Q: The target is an ACT domain-containing protein from Thermodesulfobacteriota, possibly just one domain of it.

Target sequence: MDNRFIMTAFGKDRPGITADVTKLLYENGCNLEETTMTLLADEFTVILLFSCKDEHIDDQLLMECRRLERDKGISAFVRPLAKKREPKKSGFTELVLHV

Starting minibinder: HEIFEVELSSGYRLRVYPDDGVRPASARFTRDKNGRLVVEFFIYNSNGNIIDRLTEPAKSRAEQYRILAELMEAFLELMRRLRRLRQ

The predicted pose of the binder on its target:
């Protein structure tokens, strides 16, 4: 059973900023569920919903967010979510709107 | 009327129209109807309409992340071009 998280991250736009964020998830063995992103003013902003199998990943993710800010200038905040027993709209239907 | 495009390594041209407003993008890691891993990517205009849509198959989670990173960077390049027009 995977632990789920939501992360918000933002930082001044520059080459490599997207890779710095996606690399955090990849290197910690996390599976992305959904993300949304934009560029507002000169800030890259992103929200990521993901899961990781490691039971001790919470503390590791907090450390990784601190490293992102210290080393890459990306402010990142992560929070655990309730596991899949919660009544949630996951995925597709609400994000693909027909107009 | 100009179209802003960035070509991906797959050959796909991700595009936006300069007259559209500020827009977000979203992505999902999922599977298609045959169980193959995919990355879905959507670009929306300020009214919430989908203005570009892409589904890329991937052979592994590592490839899903590689595809996502390329798509995110291409999206940011398009947004940088739009921002330069609006200054």
């Amino acid at each position: 059973m995977d632990n789920r998280f939501i992360m918000t991250a933002f930082g001044k736009d520059r080459p490599g900023i997207t890779a710095d964020v996606t690399k955090l998830l990849y290197e910690n063995g996390c599976n992305l569920e959904e993300t949304t992103m934009t560029l507002l003013a000169d800030e890259f902003t992103v929200i990521l919903l993901f899961s990781c199998k490691d039971e001790h990943i919470d503390d590791q993710l907090l450390m990784e967010c601190r490293r992102l800010e210290r080393d890459k200038g990306i402010s990142a905040f992560v929070r655990p979510l309730a596991k899949k027993r919660e009544p949630k709209k996951s995925g597709f239907t609400e994000l693909v709107l027909h107009v | 009327h100009e179209i802003f495009e960035v070509e991906l390594s797959s050959g796909y041209r991700l595009r936006v129209y300069p007259d559209d407003g500020v827009r977000p993008a979203s992505a999902r890691f999922t599977r298609d109807k045959n169980g193959r891993l995919v990355v879905e990517f959507f670009i929306y205009n300020s009214n919430g309409n989908i203005i570009d849509r892409l589904t890329e198959p991937a052979k592994s989670r590592a490839e899903q992340y590689r595809i996502l990173a390329e798509l995110m960077e291409a999206f940011l390049e398009l947004m940088r071009r739009l921002r330069r027009l609006r200054q």

A: All structures and binding changes here are computed predictions, not laboratory measurements.

Q: What do F29E and Y65H do together?

A: The modelled interface deteriorates sharply. The binder's helical Tyr65 packs against target Thr22, Leu25, Tyr26 and Leu32 and hydrogen-bonds to the backbone of Cys30 and Leu32, whereas histidine keeps only Tyr26. On the binder's third strand, Glu29 shifts the backbone pairing from target Glu33 to Leu32 and puts a charge beside that leucine. Either edit could be responsible, and the starting design remains the parent.

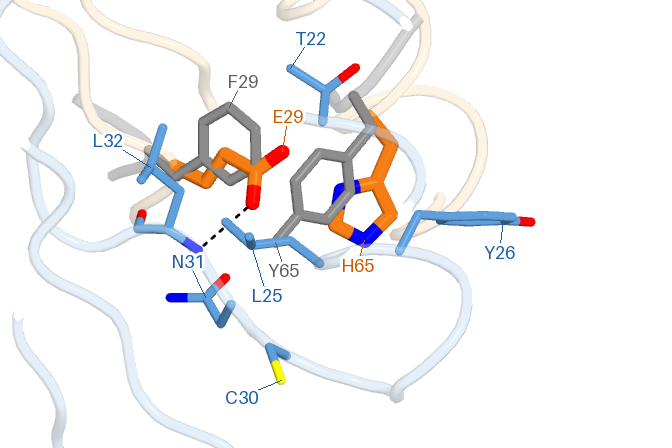
Y65H and F29E near target Thr22, Leu25, Tyr26 and Leu32, with old side chains gray, new ones orange and target residues blue. Only one of the repeated predictions is pictured each time, with dashes for its possible hydrogen bonds; the text follows the consensus of the predictions, so the two can differ.

Q: How about A62W and M79Y, both in the helix?

A: They bring a large predicted loss and are dropped. Trp62 rests on target Tyr26 as alanine does, and Tyr79 keeps methionine's contact with target Leu39 while adding a hydrogen bond to Thr38. The contacts don't explain the loss, though either ring may be too bulky.

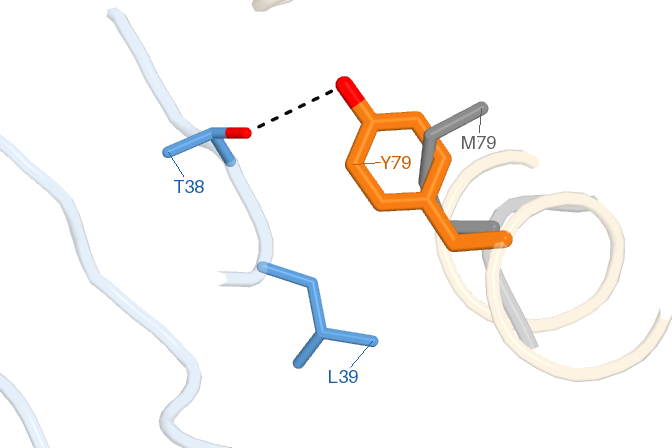
M79Y beside target Thr38 and Leu39.

Q: And G48M, in a loop?

A: The prediction is essentially unchanged, so the parent stays. Neither glycine nor methionine makes lasting contact with the target from here.

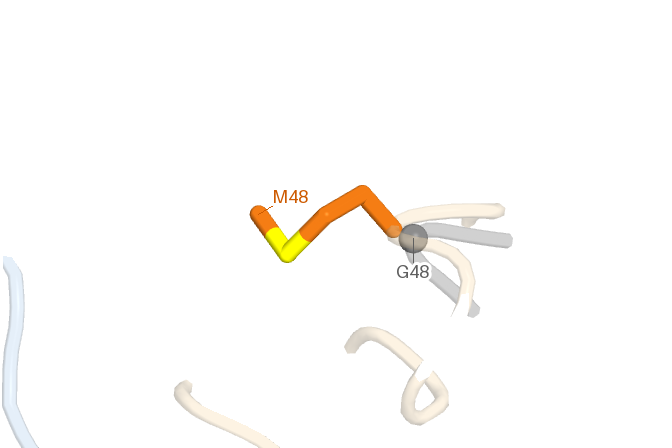
G48M, with no target residue close enough to draw.

Q: What happens with P24F and S26T on the third strand?

A: The modelled interface improves, and this mutant becomes the parent. Binder Thr26 packs against target Thr36, which serine only grazes, and binder Ala69 settles against target Thr22. Phe24, like proline, hardly reaches the target. Threonine favors strands and replacing proline frees a backbone NH, so either edit might steady the strand that pairs with the target.

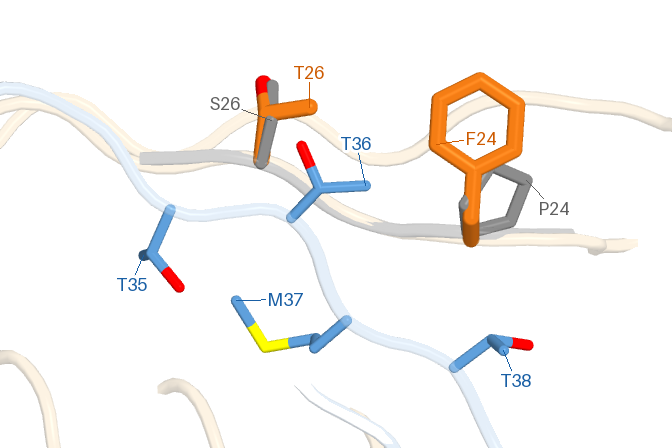
S26T and P24F opposite target Thr35, Thr36, Met37 and Thr38.

Q: What does M72V do in the helix?

A: It makes no appreciable predicted difference and is not kept. Valine reaches target Thr18, Met37 and Phe44 as methionine does, so a smaller nonpolar group seems sufficient, even though binder Ala69 loses its contacts with target Thr18 and Thr22.

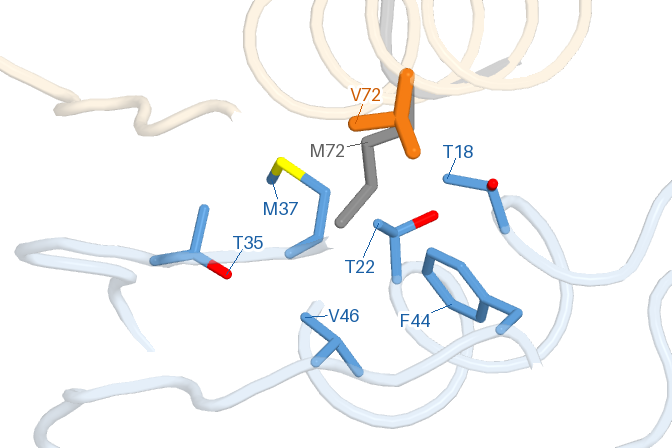
M72V among target Thr18, Met37, Phe44 and their neighbours.

Q: And Y12R, on the second strand?

A: This mutant is predicted to bind more tightly and takes over as the parent. Neither side chain holds a contact with the target. Binder Phe29 regains a backbone hydrogen bond with target Glu33, but any benefit is presumably indirect, and the contacts leave its cause unclear.

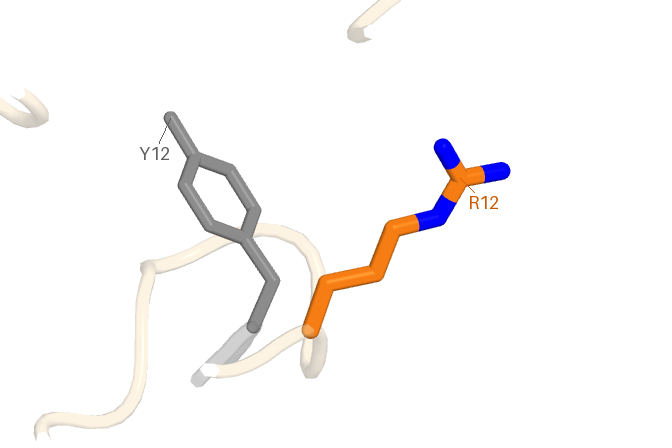
Y12R, with no target residue near enough to show.

Q: How do F24W and A27E fare on the pairing strand?

A: They are expected to hurt, and the parent stands. Trp24 gains packing on target Thr36, and Glu27 adds hydrogen bonding to target Thr35. However, binder Ala25 and Phe41 lose target Met37, and binder Met72 loses target Phe44. The larger side chains may disturb this nonpolar cluster.

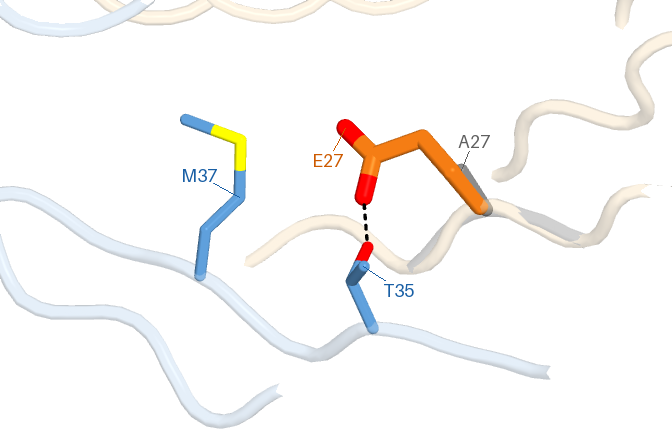
A27E near target Thr35 and Met37.

Q: What about A27G alone?

A: That is a predicted loss, so alanine stays. Glycine keeps the backbone pairing with target Thr35, and the contacts show no obvious cause. Its flexibility may loosen the strand.

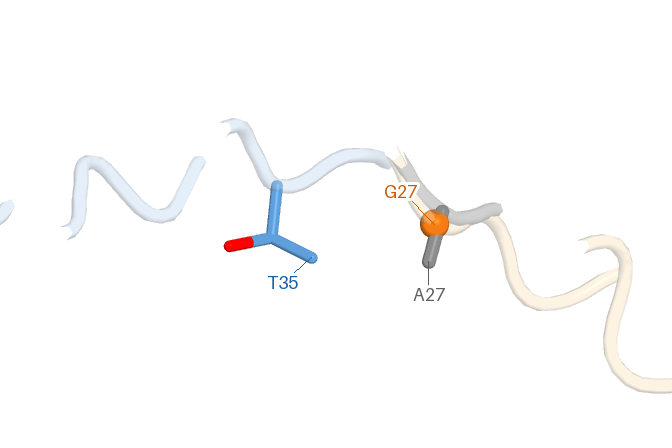
A27G opposite target Thr35.

Q: What follows from F41Y, on the fourth strand, with L76D in the helix?

A: The mutant is predicted to bind far more weakly and is discarded. Binder Leu76 packs against target Leu39 and Phe44, while aspartate gives up both and brings a negative charge near target Asp13. Tyr41 also largely loses phenylalanine's contact with target Met37. Both edits add polarity to a greasy patch, and their shares cannot be separated.

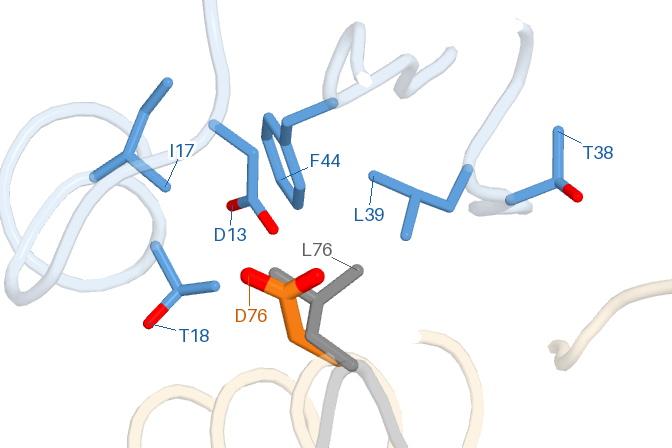
L76D near target Asp13, Leu39 and Phe44.

Q: And the helix edits R61L and A69S?

A: The modelled interface is about as good as before, and neither is adopted. Leu61 gives up arginine's hydrogen bond and packing with target Asn31. Ser69 trades alanine's packing on target Thr22 for extra hydrogen bonds to Thr18 and the Ala19 backbone.

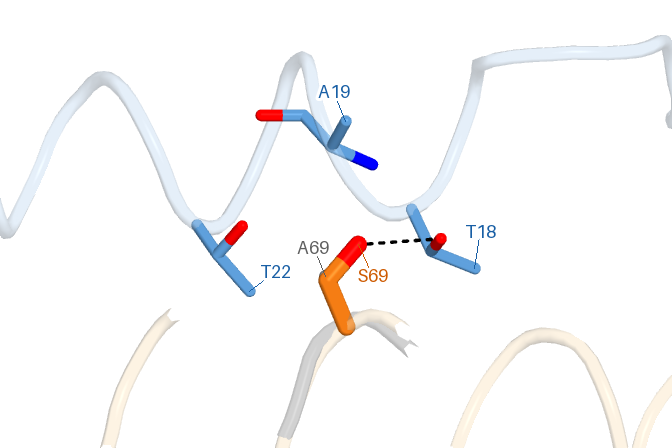
A69S beside target Thr18, Ala19 and Thr22.

Q: What of A62H with E73Q, also in the helix?

A: No real change is predicted, so the parent is retained. His62 adds a hydrogen bond to target Tyr26 on top of alanine's packing, and Gln73, like glutamate, only brushes target Thr18. The new bond may merely replace one with water.

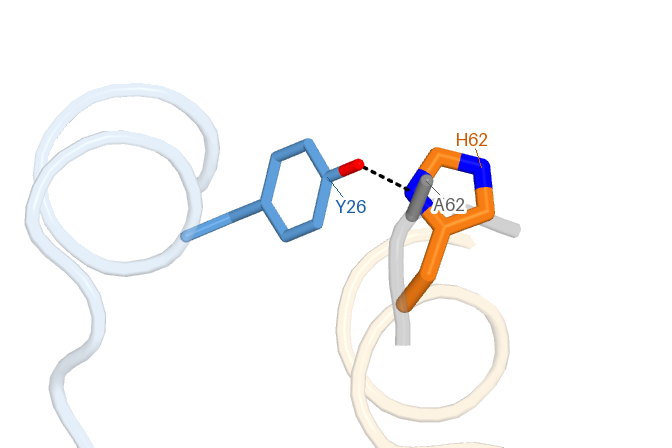
A62H next to target Tyr26.

Q: How does R23E, on the pairing strand, do with A62M?

A: Predicted binding holds level, and the edits are left behind. Binder residue 23 bonds to target Thr38 through its backbone, which probably explains why it tolerates a reversed charge. Met62 loses alanine's contact with target Tyr26, apparently at little cost.

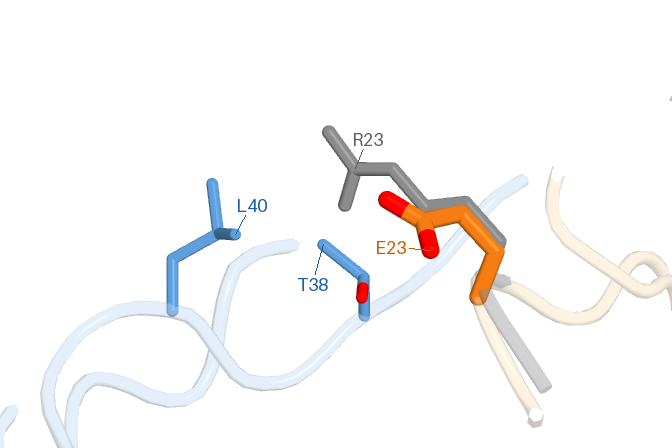
R23E near target Thr38 and Leu40.

Q: And R83Q, near the helix's end?

A: It is expected neither to help nor to hurt, and arginine stays. Glutamine exchanges the salt bridge with target Asp42 for packing on Leu39, so that bridge looks replaceable.

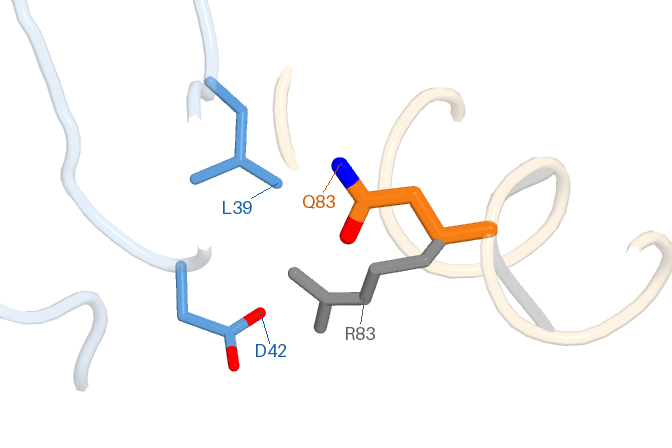
R83Q with target Leu39 and Asp42.

Q: What does R61L do by itself?

A: The prediction hardly moves, leaving the parent in place. The hydrogen bond to target Asn31 goes again, as does binder Phe29's backbone bond with target Glu33, suggesting that neither is essential.

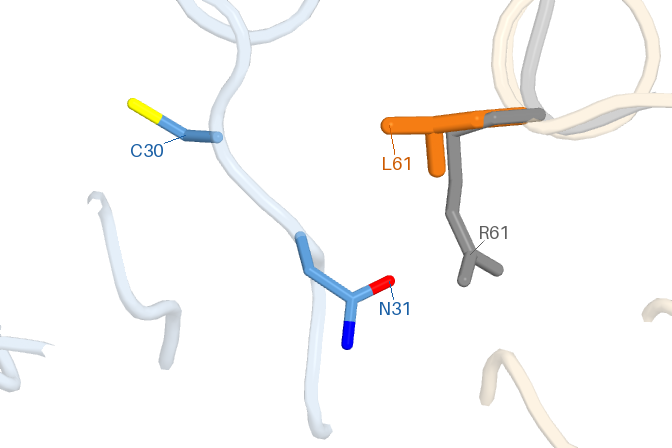
R61L near target Cys30 and Asn31.

Q: How about A27V in the strand with M79L in the helix?

A: The modelled interface deteriorates, and the pair is set aside. Val27 adds packing on target Thr35, and Leu79 touches target Thr38 as well as Leu39. Yet binder Ala25 and Phe41 lose target Met37, as in the mutant carrying A27E. Extra bulk at 27 may push them away, though M79L could contribute.

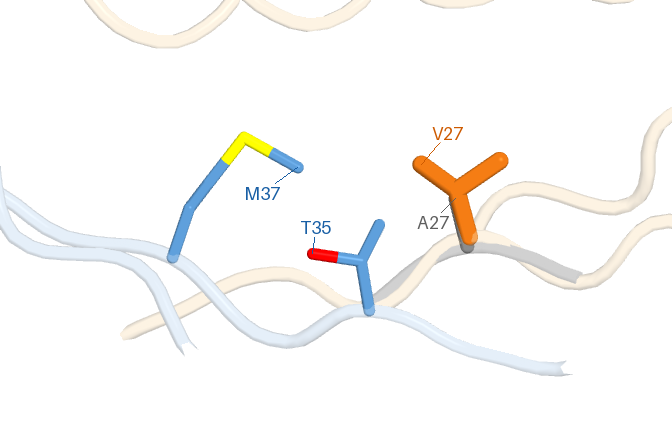
A27V beside target Thr35 and Met37.

Q: And L68Q with E73L, both helical?

A: A large loss is predicted, so neither is kept. Gln68 abandons leucine's packing on target Thr22 for a hydrogen bond to Thr35. Leu73 gains packing on target Thr18, while binder Ala69 loses its backbone bond to that residue. Burying a polar amide may be costly, but neither edit appears alone.

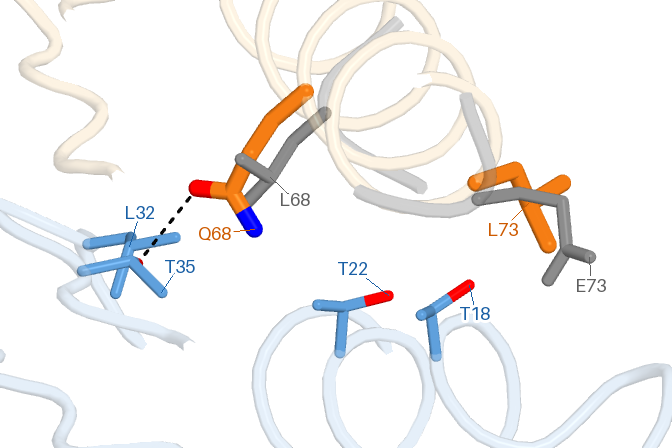
L68Q and E73L with target Thr18, Thr22, Leu32 and Thr35.

Q: Which design comes out best?

A: The one carrying P24F, S26T and Y12R. Its interface is confidently modelled, and it is predicted to bind much more tightly than the start.

Final sequence: HEIFEVELSSGRRLRVYPDDGVRFATARFTRDKNGRLVVEFFIYNSNGNIIDRLTEPAKSRAEQYRILAELMEAFLELMRRLRRLRQ

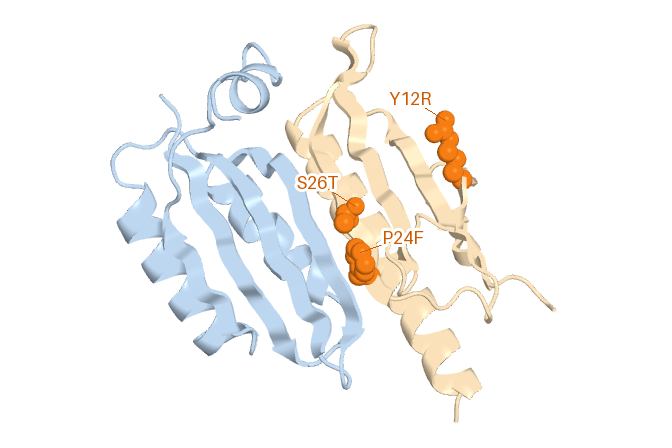
The final complex, with the target pale blue, the binder pale orange and side chains differing from the start as orange spheres.

Q: What does this target want from a binder?

A: The predictions favor a strand paired with target Glu33, Thr35 and Met37, beside a helix covering its nonpolar surface. On the binder's strand they favor alanine at 27, Phe29 against target Leu32, and Phe24 and Thr26 as a pair. Binder Ala25 and Phe41 cover target Met37, and Arg12 is favored away from the interface.

In the helix, they favor Tyr65 against target Leu25, Tyr26 and Leu32, Leu68 against Thr22, methionine or valine at 72, and Leu76 against Leu39 and Phe44. The binder's arginines at 23, 61 and 83 look replaceable.

The predictions argue against glycine at 27 and, on evidence from paired edits only, against larger residues there, bulky rings at 62 and 79 together, and more polar replacements at 29, 41, 65, 68 and 76. Extra hydrogen bonds bring no predicted gain in these mutants, so preserving the nonpolar packing comes first.